Fitting a minibinder to a universal stress protein

A surface rich in arginine, lysine and histidine poses a chemical problem for any binder. These side chains pay a price for leaving water, so a partner must offer them hydrogen bonds or complementary charge while covering the nonpolar groups between them. Here that surface belongs to a universal stress protein family member from Syntrophobacteraceae, and it spans helices, loops and a strand. The binder has 94 residues. All structures and outcomes come from calculation, with no experimental measurement behind them.

Target sequence: MERIVVTVSDEGMEALGALARGISLARRIGARLYVLSLERPGSRAAGASSRLFSVGDEVAERMQMLIEGARADGVSVDIHISEGSYEEALVRFCREYRVTLWIVGIPDKHRRDHHEALMRIHKIRARLGCAVEIVHPKRTMGPTEED

Starting binder: RRRRRRERRELERLEEEAQDEIEQMKEDYREKEENGEEINPDLAPMFTFRFPGLDGGPIIIYYEDYEDLDYEEFFEDMFEDIQDIFEVLEAQLQ

Structure prediction before any mutation:
Amino acid sequence: MERIVVTVSDEGMEALGALARGISLARRIGARLYVLSLERPGSRAAGASSRLFSVGDEVAERMQMLIEGARADGVSVDIHISEGSYEEALVRFCREYRVTLWIVGIPDKHRRDHHEALMRIHKIRARLGCAVEIVHPKRTMGPTEED
Amino acid sequence: RRRRRRERRELERLEEEAQDEIEQMKEDYREKEENGEEINPDLAPMFTFRFPGLDGGPIIIYYEDYEDLDYEEFFEDMFEDIQDIFEVLEAQLQ
Repeated sequence: MERIVVTVSDEGMEALGALARGISLARRIGARLYVLSLERPGSRAAGASSRLFSVGDEVAERMQMLIEGARADGVSVDIHISEGSYEEALVRFCREYRVTLWIVGIPDKHRRDHHEALMRIHKIRARLGCAVEIVHPKRTMGPTEED
Repeated sequence: RRRRRRERRELERLEEEAQDEIEQMKEDYREKEENGEEINPDLAPMFTFRFPGLDGGPIIIYYEDYEDLDYEEFFEDMFEDIQDIFEVLEAQLQ
């Protein structure tokens, strides 16, 4: 049985895309889906809300709608919240739950944090034995888009 | 160090192989389009890298649905993303 983890820790849209992909795949292959919400060190002290996901209210609401829809379709979705170092929490989770696939969203390539996100993902991947699926954000209309 | 040189050469070879495979995928899509065959979008939006002898498991690149599916633009984006991945992997051998 495949055990898929989707991580939610940073910018909302890429996490939303990763969650949608994880649900679609889990539905298709009958996998168990874990959603791991990773809180950054000090985010609560920095005034972060105590919501289930660390993303903004609108995105968190859309994520909850996706999860409820998946559960209604019979997909096993478990939500876990972890504190501490992103890398250590994820590595620990993957070992404890015998994760077979890690799905993570990456910021659009035009974002300043795109390269750093790639570096972080691959640093963690080097410590995992499972596959890592990197979900690239939905492409909008091409460069001549003026609608 | 001699091991790092071998790992860098192996990454370069893997990058070339990935680029060649993407070119083959692009050519396959062109042939299907010319023959009027259906293109399965589930098969188009992902690519898998394997790194025997290096740390870490496979990497899968997945693309969310595109509103306007232009296969030439799609494969160009994939080439760019592959280059970015291999740059990061090479930097981490330091």

At the start, the binder's second strand pairs with the target's strand through backbone hydrogen bonds from Ile60 and Tyr62. The binder's second helix lies against the target's Leu118, Met119 and His122. Each mutant is built on the running best and compared with it.

1. With I59R and E64Q, computed binding drops sharply. In the starting binder, Ile59 packs against the target's His122 and Arg125, while Glu64, in a loop, bonds backbone to backbone with the target's His136. The mutant cannot be placed reliably, so its contacts are unknown. An arginine beside the target's Arg125 could be repelled, but either substitution may be responsible.

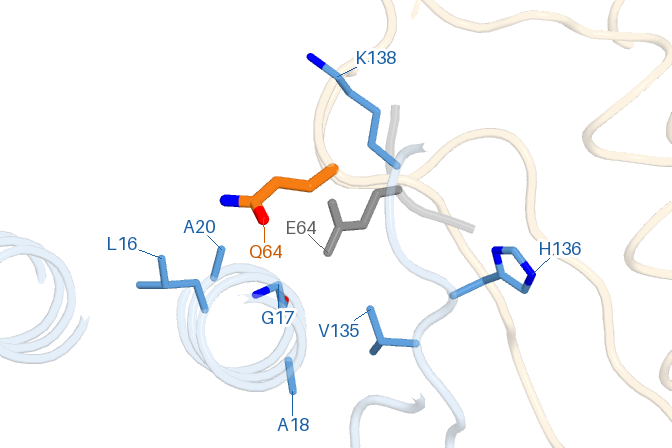
The E64Q site, with the old side chain in gray, the new one in orange and target residues, including Val135, His136 and Lys138, in blue. These views use one predicted model apiece and draw its polar contacts as dashes; the text goes by what most predictions agree on, which may be fewer bonds.

2. The pair I61T and E64L ranks far lower. The binder's Ile61 originally rests on the target's His136, and Glu64 lies along target residues 135 to 138. Threonine offers less nonpolar surface and leucine removes a charge, but no dependable binding geometry emerges to show which matters.

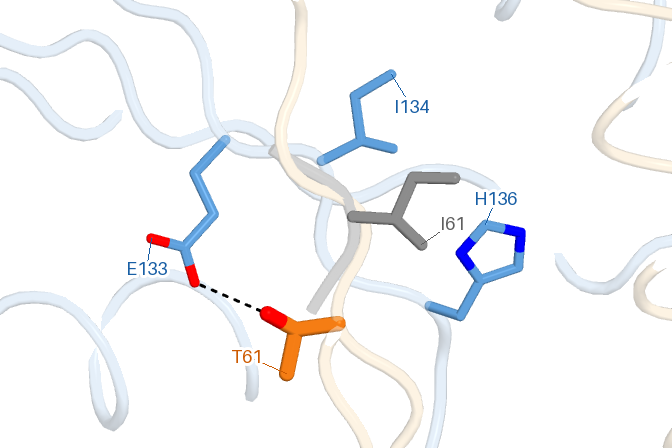
I61T beside the target's Glu133, Ile134 and His136.

3. Combining Y62F with E67W is expected to hurt badly. Phenylalanine keeps tyrosine's packing on the target's Arg21, Glu133 and Val135, along with its strand pairing, and binder position 67 makes no lasting contact before or after. The binder's Glu64 does lose its backbone bond to the target's His136, which may contribute, though it hardly explains so large a drop.

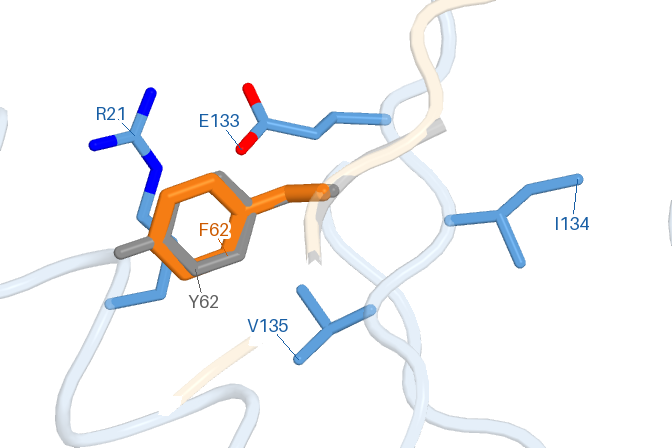
Y62F among the target's Arg21, Glu133, Ile134 and Val135.

4. The modelled interface deteriorates greatly with E64S and E73A. Serine hydrogen-bonds to the backbone of the target's His136 but gives up glutamate's packing on Val135, Pro137 and Lys138. Binder position 73 loses only a glancing contact with the target's Pro143, and the binder's Asp77 gains contact with the target's Lys109. Glutamate's combination of length and charge may be what is missed.

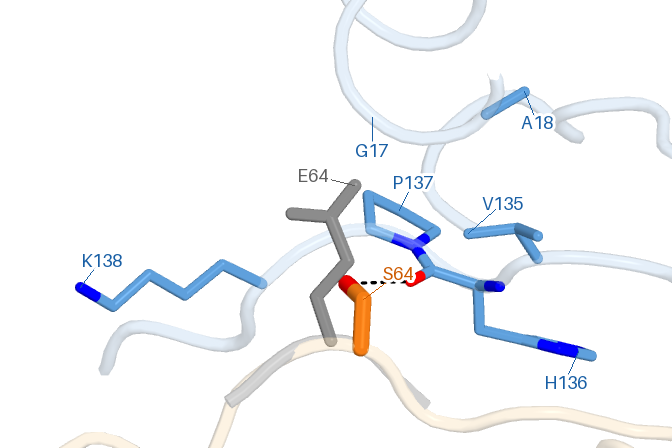
E64S next to the target's Val135, His136, Pro137 and Lys138.

5. I59F together with I60Y sends computed binding far down. The binder's Phe59 keeps its predecessor's contacts with the target's His122 and Arg125 and also reaches Val132 and Ile134. Tyr60 preserves the strand pairing and the packing on the target's Glu133. The contacts do not explain the loss, and they show that touching more of the target need not improve a design.

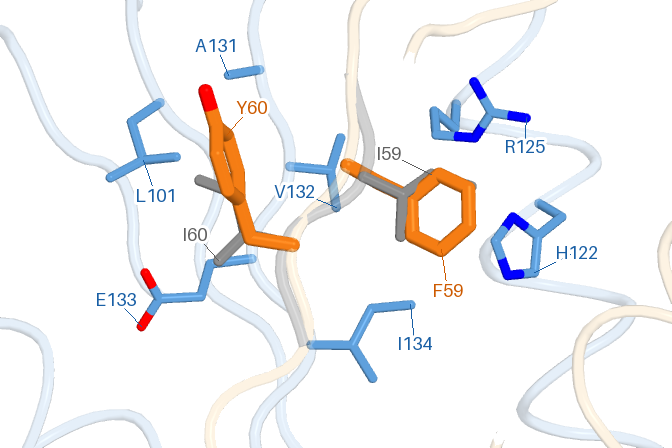
I59F and I60Y with the target's His122, Arg125 and strand residues Ala131 to Ile134.

6. The mutant carrying D77A and Q92F ranks higher and becomes the running best. Both positions lie in the binder's second helix. Gln92 hydrogen-bonds to the backbone of the target's Met119 and packs on His122, whereas phenylalanine spreads over Met119, His122 and Lys123. An aromatic ring plausibly suits this patch of methionine, imidazole and lysine's hydrocarbon stem. Position 77 only grazes the target in either form. Elsewhere, the binder's Asp84 gains a salt bridge to the target's Lys109 and its Asp65 meets Lys138, so the credit cannot go to the ring alone.

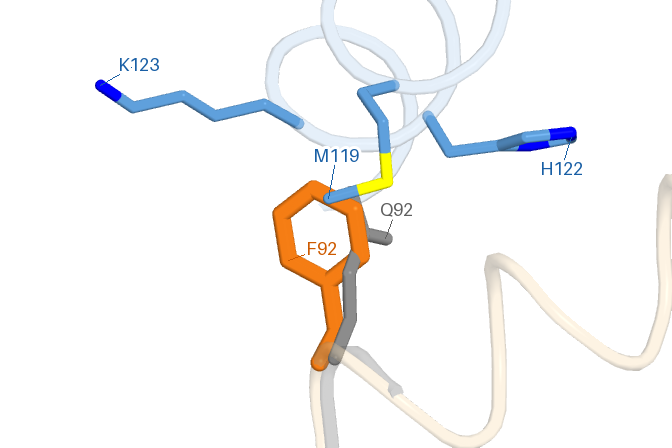
Q92F against the target's Met119, His122 and Lys123.

7. E64M plus A91P is expected to hurt severely. In the running best, the binder's Glu64 bonds to the backbones of the target's His136 and Lys138 and packs on Pro137; methionine merely packs on Val135. Proline removes Ala91's faint contact with the target's Met119 and may distort the binder's helix, consistent with neighboring Phe92 losing the target's Lys123. The binder's Ile59 also leaves the target's His122.

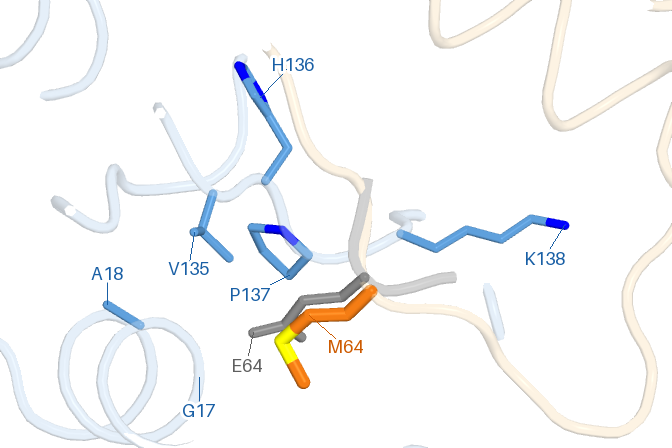
E64M near the target's Val135, His136, Pro137 and Lys138.

8. Computed binding falls steeply with G56V and Y62H. The binder's Gly56 uses its backbone to hydrogen-bond to the target's Arg125, and valine replaces that bond with packing. His62 keeps the same partners as tyrosine. The loop may need glycine's backbone freedom, although the smaller, more polar ring at position 62 could also count.

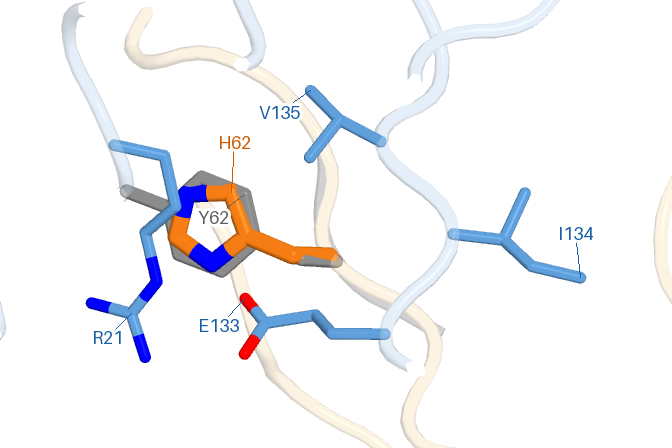
Y62H facing the target's Arg21, Glu133, Ile134 and Val135.

9. With N40G and Y62R, the modelled interface improves, and this mutant becomes the running best. Binder position 40 has no persistent target contact as either residue. Arg62 gives up tyrosine's backbone pairing with the target's Ile134 and His136 but forms a salt bridge with Glu133, packs on Leu25 and bonds through its backbone to Arg21. It also sits close to the positive charges of the target's Arg21 and Arg28, a cost perhaps offset by a new salt bridge from the binder's Glu64 to Arg21. Other contacts shift too: the binder's Phe51 settles on the target's Arg125 and its Gly57 bonds to the backbone of Leu128, while Gly56, Ile59 and Tyr63 each lose an interaction. The new charge network is a likely benefit, though an indirect effect of N40G remains possible.

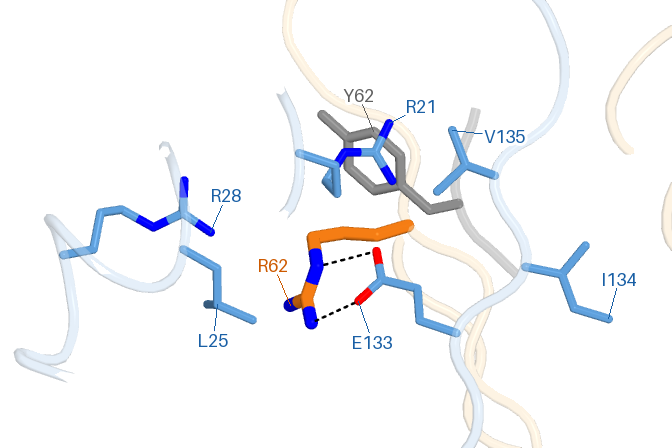
Y62R amid the target's Arg21, Leu25, Arg28 and Glu133.

10. Adding D81H and F92N gives a much lower rank. The binder's His81 packs on the target's His136, as aspartate does. Asn92, however, only brushes the target's Met119, His122 and Lys123, where phenylalanine covers all of them and Ala126. The binder's Asp84 and Ile85 also lose hydrogen bonds to the target's His114 and His122. This fits a need for a large nonpolar group at position 92, without clearing D81H.

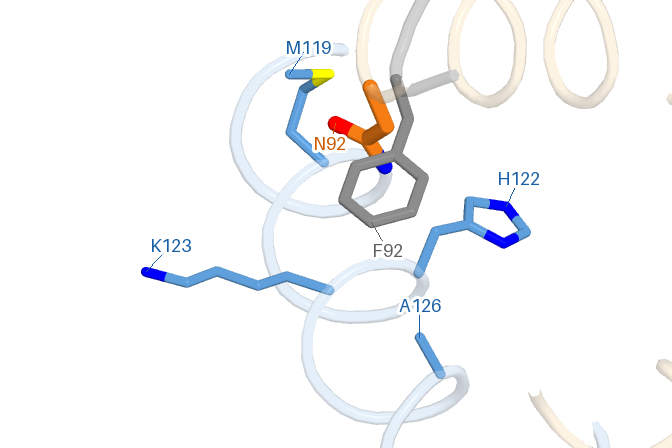
F92N opposite the target's Met119, His122, Lys123 and Ala126.

11. The substitutions D81E and A91V are expected to hurt considerably. Locally both look attractive: the binder's Glu81 adds a hydrogen bond to the target's His136, and Val91 packs on Met119, which alanine scarcely reaches. Yet the binder's Asp84 loses its bond to the target's His114, and Ile85 loses its hold on His122 and Ile134. The larger side chains may nudge the helix out of place.

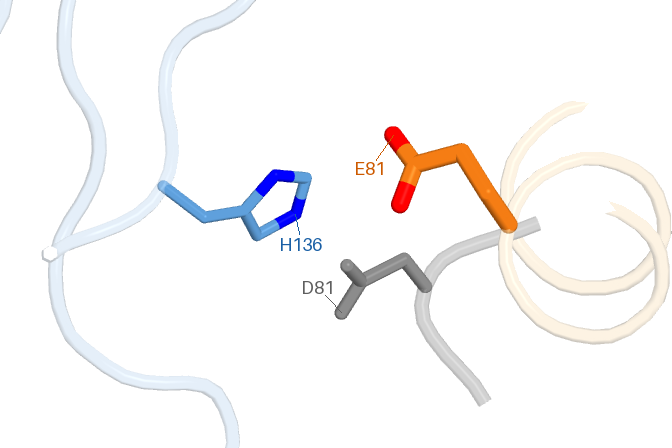
D81E alongside the target's His136.

12. I61V with R62M makes the modelled interface deteriorate markedly. At binder position 61, either residue makes only marginal contact with the target's Ile134 and His136. Met62 restores backbone pairing with those residues but cannot form arginine's salt bridge to the target's Glu133, and the bridge from the binder's Glu64 to the target's Arg21 disappears too. Fuller strand pairing apparently does not compensate.

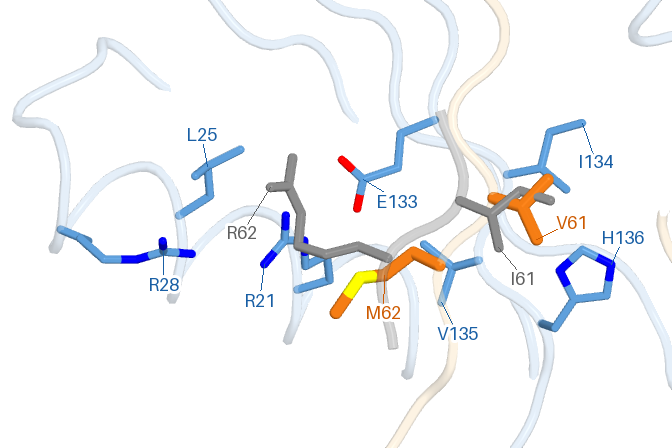
I61V and R62M with the target's Arg21, Leu25, Arg28 and Glu133 to His136.

13. For F51P and R62H, computed binding goes down by a wide margin. The binder's Pro51 still packs on the target's Arg125. His62 regains the strand pairing but, being shorter and mostly neutral, lacks arginine's salt bridge to the target's Glu133 and its contact with Leu25. The binder's Glu64 again loses its bridge to the target's Arg21, suggesting that these charge pairs work together.

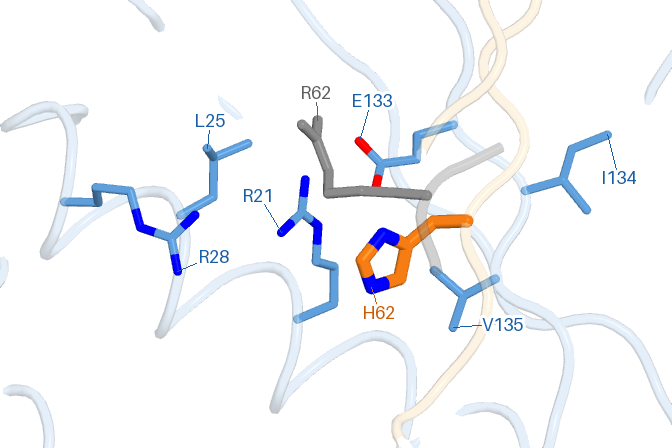
R62H in front of the target's Arg21, Leu25, Arg28 and Glu133.

14. The mutant with I60R and D81R ranks far below the running best. The binder's Arg60 keeps isoleucine's strand bonds and packing and extends to the target's Leu101, while Arg81 still lies on His136. However, the binder's Glu80 loses its salt bridge to the target's Lys109, and Arg62 loses its backbone bond to Arg21. Extra positive charge without a new ion pair probably suits this basic surface poorly.

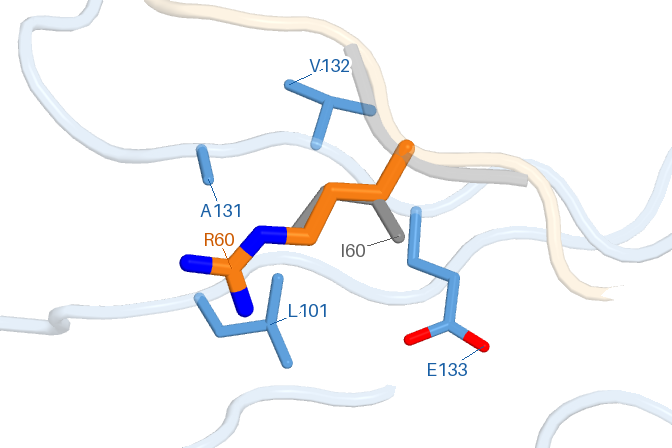
I60R over the target's Leu101, Ala131, Val132 and Glu133.

15. F51A and R62A lower computed binding, though less drastically. The binder's Ala51 hardly reaches the target's Arg125, on which phenylalanine packs. Ala62 pairs with the target's strand, but the salt bridges to the target's Glu133 and Arg21 are gone. This again suggests value in the network around Arg62, although the contacts leave unclear why this pair costs less than those with methionine or histidine.

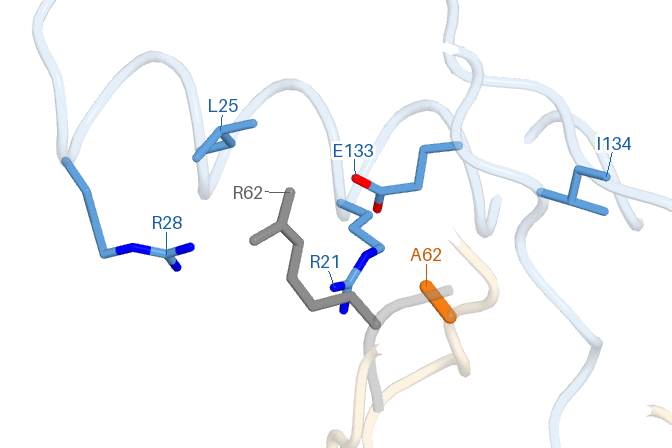
R62A near the target's Arg21, Leu25, Arg28, Glu133 and Ile134.

The best design overall is mutant 9, which carries N40G, Y62R, D77A and Q92F. It ranks higher than the start, and its interface is predicted with confidence.

Final binder: RRRRRRERRELERLEEEAQDEIEQMKEDYREKEENGEEIGPDLAPMFTFRFPGLDGGPIIIRYEDYEDLDYEEFFEAMFEDIQDIFEVLEAFLQ

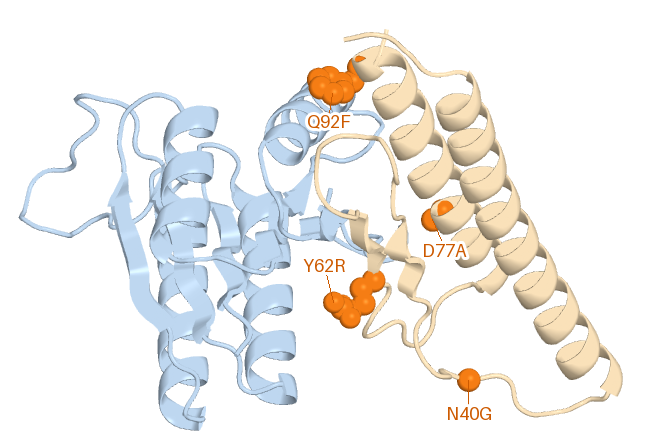
The whole final complex, with the target in pale blue, the binder in pale orange and side chains that differ from the start as orange spheres.

For this target, the predictions favor a binder that joins strand pairing with well-placed charges and a nonpolar helix face. The binder's Pro58 and Ile60 supply backbone bonds to the target's Val132 and Ile134, with isoleucine preferred at both 59 and 60 over the aromatic or charged replacements tried. Binder position 62 does best with a long, positive side chain that reaches the target's Glu133, accompanied by Glu64, which in the final model bridges to the target's Arg21 and Arg28.

On the binder's helix, Val88, Leu89 and an aromatic residue at 92 cover the target patch around His122, while Glu80 and Asp84 provide acidic partners for the target's Lys109 and His114. The predictions argue against replacing the binder's Glu64 with a neutral residue, enlarging Asp81 or Ala91, restricting the loop at Gly56, or adding positive charge that has no partner. Because every mutant changes two positions, these preferences are inferences rather than isolated effects.